Changing a minibinder against a bacterial PIN domain protein

The binder covered a largely helical surface of a bacterial PIN domain-containing protein, where hydrophobic side chains sat among charged and polar ones, with loops along the edges. A 92-residue minibinder, it faced this surface mainly with its strands. All structures and effects described here are model predictions, untested by experiment.

Target sequence: MKQVFVDTSAWIALLNIDDIWHEKACQIRLKLLKQNYIFVTSQFILLEVGDALCSPLARQNTADFIKNLGNIKSTRVISIREDLLDLGLALYESRQDKDWGLTDCISFVIMQRENITEAFTTDKHFEQAGFIRLLT

Starting binder sequence: MKLVKEVESFEELLEYLKENANVKEVVDDGIEGVTNEEAVEIFESRLEESEKQGKYKAEILLLDDKDNYYYVKAVKDKESGKLKISVEKLED

Each design was made from the best one so far, which I call the parent.

With the starting binder as the baseline, G30->I plus Q53->M lowered predicted affinity sharply. Binder G30, in strand 3, had only grazed target I72, while Q53, in helix 2, had rested against target L57. The variant could not be placed on the target with confidence, so there were no new contacts to interpret, and neither change could be singled out.

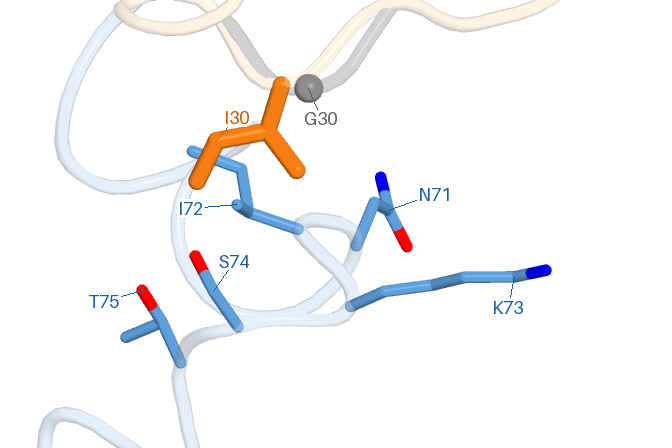
G30->I near target I72 and K73, with the variant overlaid on the parent's pose, the old side chain gray, the new one orange and target residues blue. Each close-up shows one of several predicted models, with close polar atoms joined by dashes; the text counts only contacts that most of the models share.

As a result of Q53->E alone, predicted affinity held. Glutamate, similar in size to glutamine, still lay against target L57 and added a hydrogen bond to target N61. That bond brought no evident benefit, and the parent stayed.

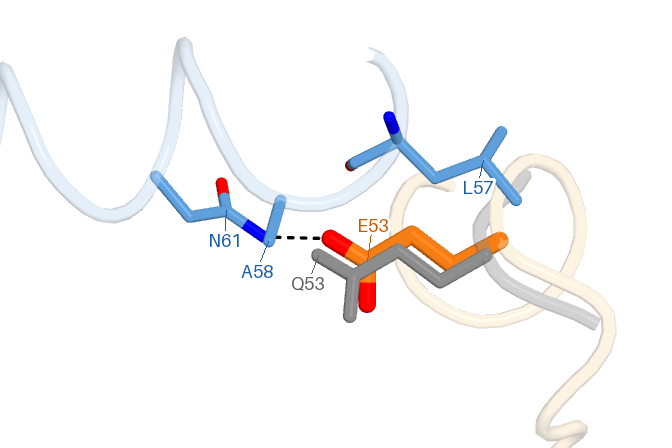
Q53->E beside target L57, A58 and N61.

The Q53->E plus E88->K form was predicted to grip the target more tightly. In strand 6, E88 had made no lasting contact, whereas K88 formed a salt bridge with target E23. E53 now only brushed target L57 and N61. Elsewhere, binder E59 no longer sat near the like charge of target E23, and binder M1, Y69 and Y71 gained packing on target Q27, L33 and E23, respectively. Since Q53->E alone had been neutral, the lysine was the likely source of the gain. This became the parent, with both changes.

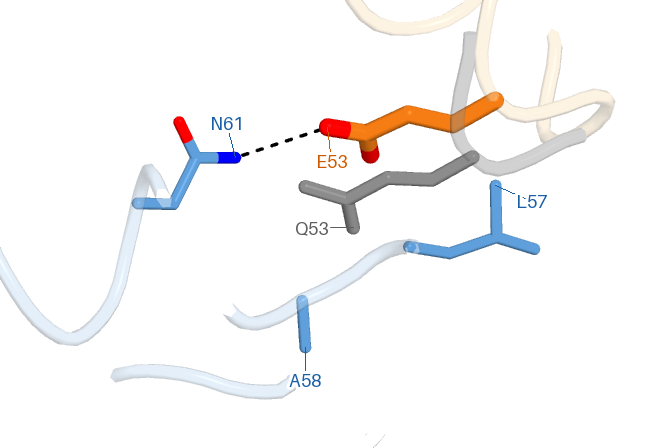
Q53->E with target L57, A58 and N61 drawn.

Against that baseline, K88->N lowered predicted affinity. Asparagine is shorter and uncharged, and it lost the salt bridge to target E23 without finding another partner. This supported the idea that a long, positive side chain suited the position, and K88 stayed.

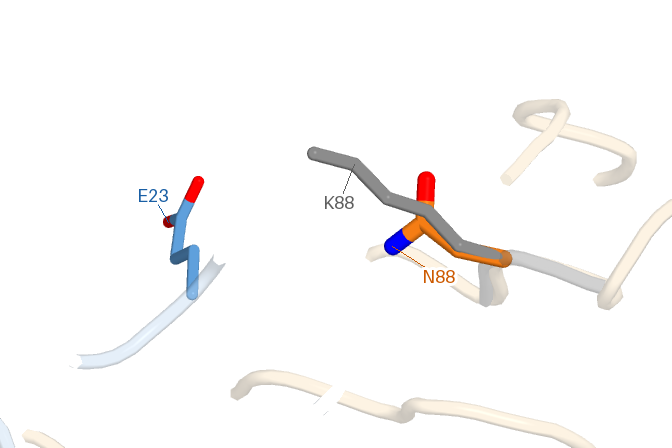
K88->N and target E23.

With L61->Q, predicted affinity increased. The leucine in strand 4 had packed against target L30, while glutamine leaned on target C26 and hydrogen-bonded to target R29. The backbones of binder M1 and V27 gained hydrogen bonds to target Q27 and R29, although M1 left target L30 and binder D29 lost its backbone bond to target N68. Glutamine probably suited this mixed patch because its stem can pack while its amide accepts a bond from arginine. The new parent carried Q61.

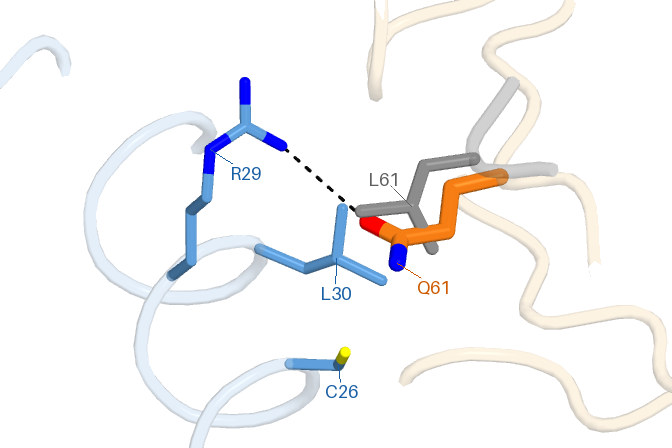
L61->Q among target C26, R29 and L30.

The Y71->N form was predicted to grip about as tightly as the parent. The tyrosine in strand 5 had covered target E23 and C26, whereas asparagine only skimmed target C26 and L30. Binder M1 and Q61 picked up packing on target L30, which may have compensated for the missing ring. The change was not kept.

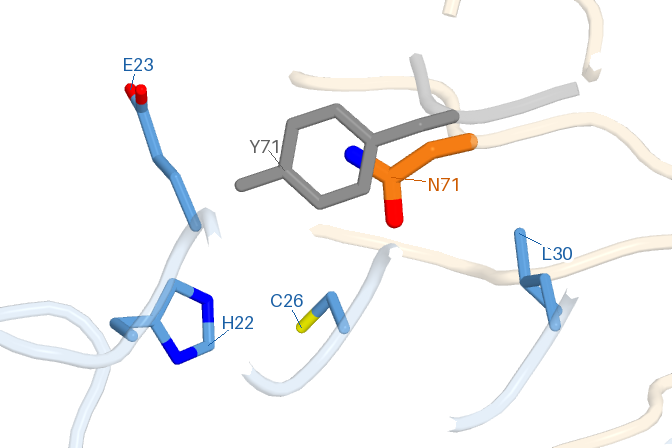
Y71->N near target H22, E23, C26 and L30.

Relative to the parent, D28->F with D92->G cut predicted affinity heavily. Binder loop residue D28 had hardly reached target R29, but F28 settled against target W11, L14, L15 and F65, and the binder took a different pose. At the binder's C-terminus, glycine gave up the salt bridge from D92 to target K34. The new hydrophobic contacts evidently did not make up for what was lost, though the two changes could not be separated.

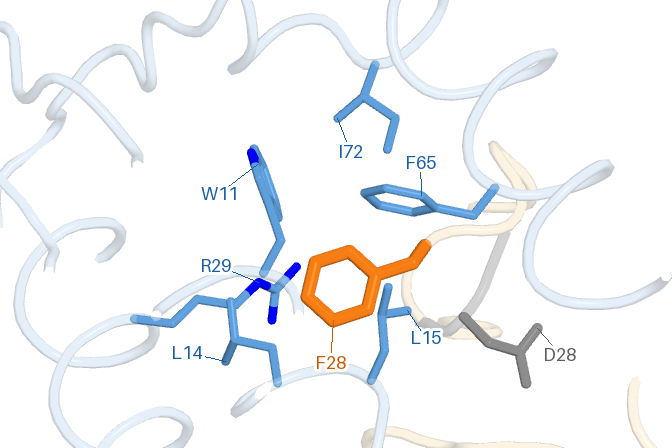
D28->F with target W11, L14, L15, R29, F65 and I72, the old binder overlaid on the new pose.

After M1->V and Y71->K, predicted affinity decreased steeply. Binder M1 had packed on target Q27 and bonded to it through the backbone, but valine made only glancing contact. K71 kept packing on target C26 and formed a salt bridge with target E23, while binder K88 lost its own and binder E59 again lay near that acid. The new lysine may simply have displaced an existing partner, though the valine could also have been responsible.

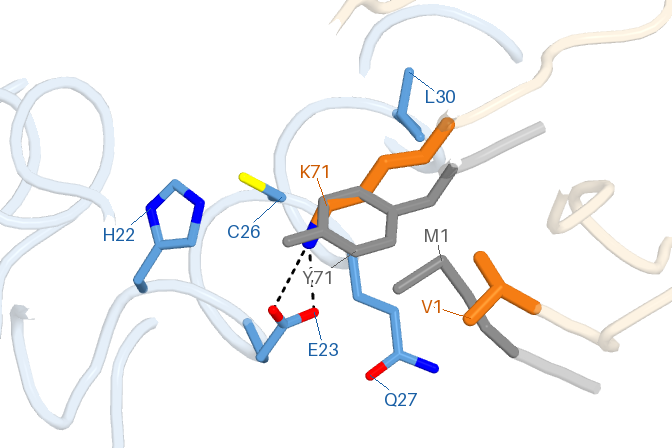
Y71->K and M1->V near target H22, E23, C26, Q27 and L30.

The V27->D plus Q61->L form was predicted to grip far less tightly. In the parent, both Q61 and the backbone of loop residue V27 had hydrogen-bonded to target R29. The variant had no reliable pose. Leucine had already done worse than glutamine at 61, but the aspartate's share of the loss was unknown.

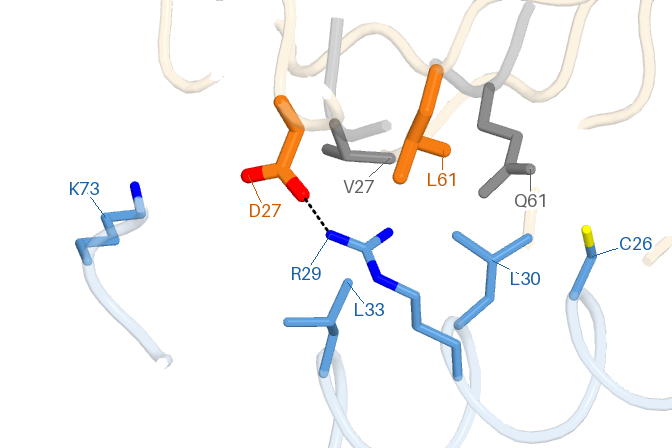
Q61->L and V27->D with target C26, R29, L30, L33 and K73.

Y71->H kept predicted affinity at the parent's baseline. The smaller ring still met target C26 but no longer packed on target E23. Binder K88 lost its salt bridge, while M1 and Q61 gained contact with target L30, so losses and gains may have cancelled. Tyrosine was retained.

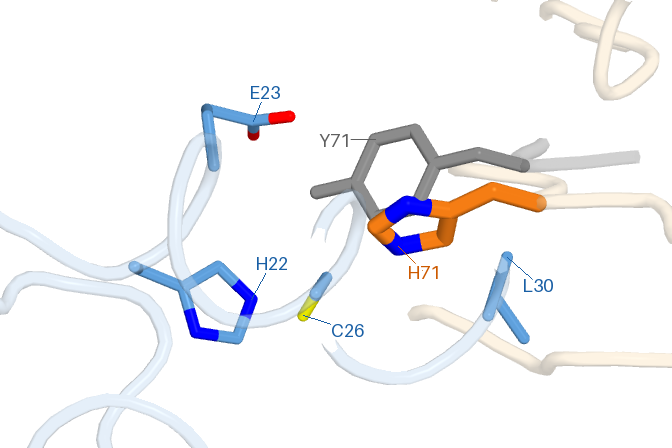
Y71->H beside target H22, E23, C26 and L30.

Following K89->E, predicted affinity was essentially unchanged. Neither side chain at this strand 6 position made steady contact with the target. Neighbors in a strand usually point in opposite directions, which could explain why charge mattered at binder position 88 but not here. The parent stayed.

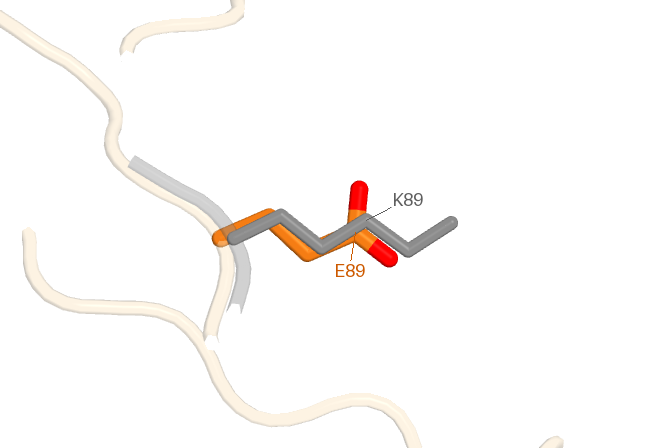
K89->E, with no target residue close enough to be drawn.

The E59->S form was predicted to grip the target more tightly. In strand 4, glutamate had packed against target I17 and H22 and hydrogen-bonded to H22. Serine kept just the hydrogen bond. Meanwhile, binder Y71 gained packing on target H22, Q61 on target L30, and K55 bonded to target N16, although V27 lost its bond to target R29. A small, neutral side chain plausibly let its neighbors settle in, and it removed a negative charge from a region holding target E23. This became the parent.

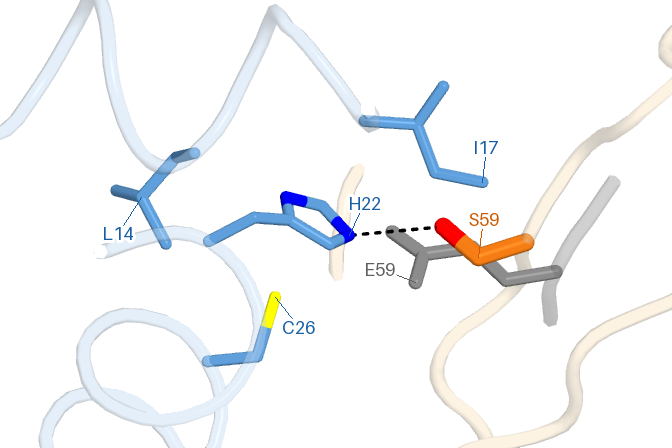
E59->S among target L14, I17, H22 and C26.

From that baseline, K57->E with L90->G lowered predicted affinity greatly. Binder K57, in strand 4, had lain against target I17 and paired with target D18, and loop residue L90 had packed on target L30, K31 and K34. No dependable pose emerged. Charge repulsion from target D18 and the loss of a hydrophobic anchor were both plausible causes.

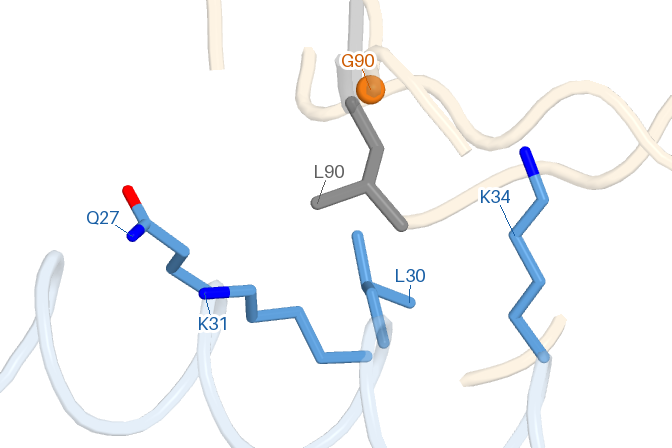
L90->G near target Q27, L30, K31 and K34, with the variant overlaid on the parent's pose.

With D29->N, predicted affinity held. This binder loop position went from grazing target I72 to making a backbone hydrogen bond with target N68, and binder V27 gained packing on target L33. These additions made no clear difference, and the change was dropped.

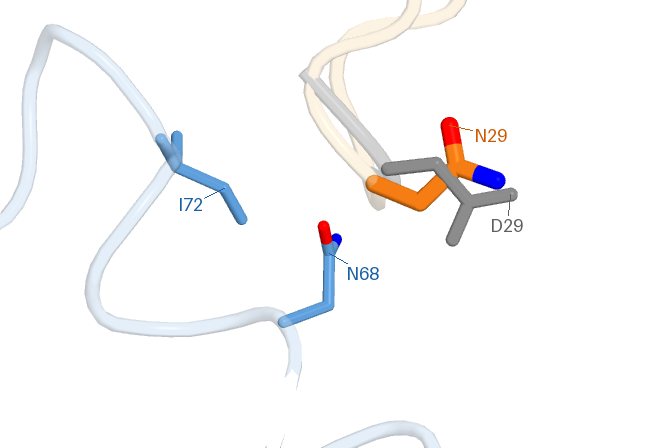
D29->N near target N68 and I72.

The Y71->W plus L90->P form was predicted to grip much less tightly. Tryptophan kept the packing on target E23 and C26 but lost tyrosine's hydrogen bond and packing with target H22. Proline reached target L30 but not K31 or K34, and binder K73 lost its salt bridge to target E23. Either the bulkier ring or the short, rigid proline could have spoiled the fit.

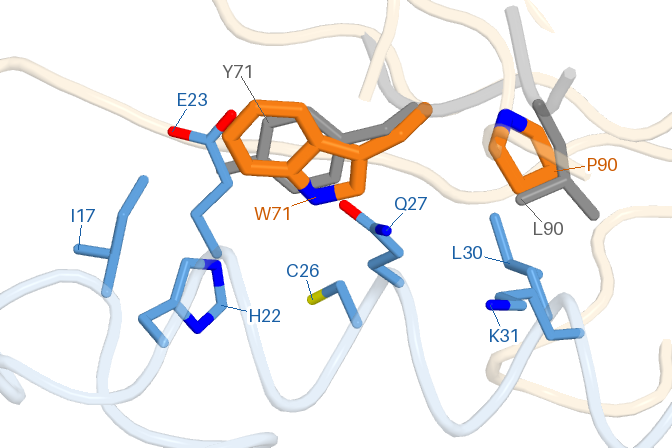
Y71->W and L90->P with target I17, H22, E23, C26, Q27, L30 and K31.

Compared with the parent, Q61->Y reduced predicted affinity drastically. Tyrosine packed against target C26, R29 and L30 but lacked glutamine's hydrogen bond to R29. Binder S59 also lost its bond to target H22, and Y71 its packing there. The ring was probably too bulky for this spot, disturbing its neighbors.

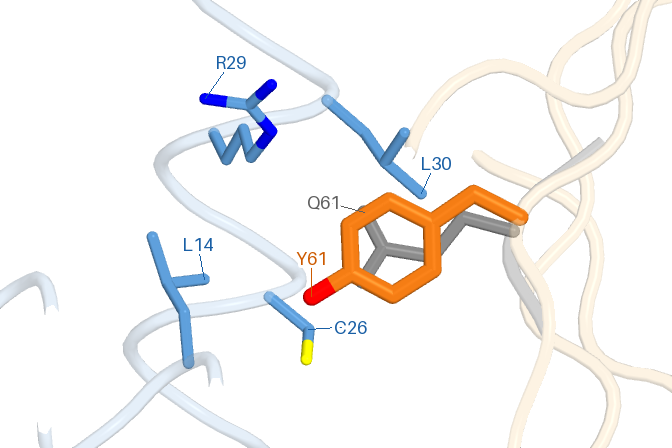
Q61->Y among target L14, C26, R29 and L30.

As a result of E32->D and A58->Y, predicted affinity stayed about level. The shorter acid in strand 3 preserved the salt bridge to target K73, and position 58 in strand 4 only brushed target I17 with either side chain. Binder K73 lost its salt bridge to target E23, while M1 gained packing there. Neither change was kept.

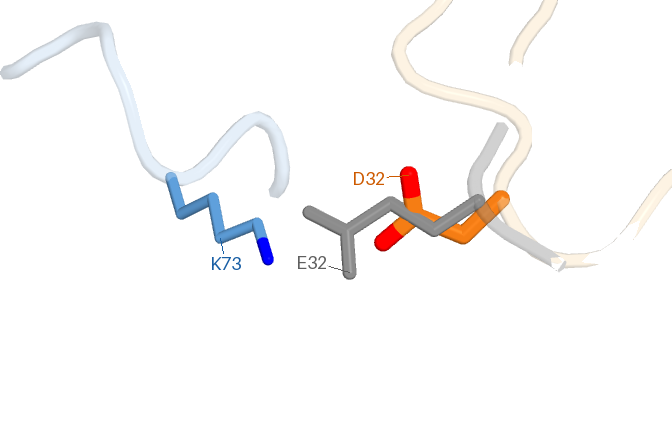
E32->D beside target K73.

The best design overall therefore carried Q53->E, E59->S, L61->Q and E88->K. It was predicted to bind far better than the starting binder, with a confidently modelled interface.

Final binder sequence: MKLVKEVESFEELLEYLKENANVKEVVDDGIEGVTNEEAVEIFESRLEESEKEGKYKASIQLLDDKDNYYYVKAVKDKESGKLKISVKKLED

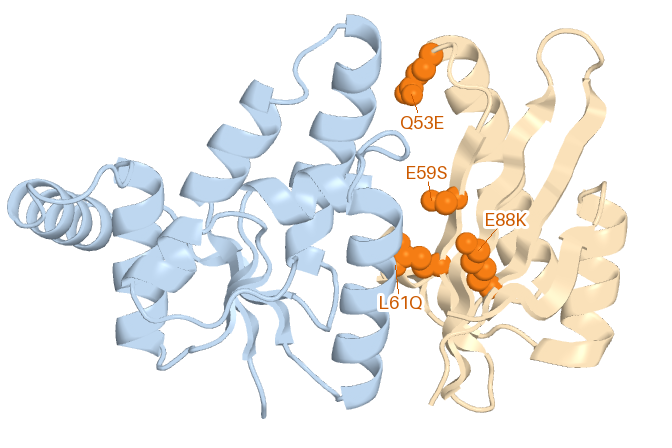
The final complex, with the target pale blue, the binder pale orange and side chains that differ from the start as orange spheres.

For this target, the predictions favored a long positive side chain at binder position 88 facing target E23, a small neutral hydrogen-bonding one at 59 facing target H22, and a slim polar one at 61 that could pack on target C26 and L30 while bonding to R29. Binder Y69 and L90 supplied hydrophobic cover around target L30 and K34. Around them, binder K55 and K57 paired with target D18, E32 with target K73, K73 with target E23, and D92 with target K34, though none of these was tested by a single change.

The predictions tolerated asparagine or histidine at binder position 71 before S59 was introduced, and modest changes at 29, 32 and 53. They argued against leucine or tyrosine at 61 and an acid or asparagine at 88. With less certainty, because these changes came in pairs, they also disfavored reversing the charge of K57, shortening L90 and putting a large hydrophobic residue at 28.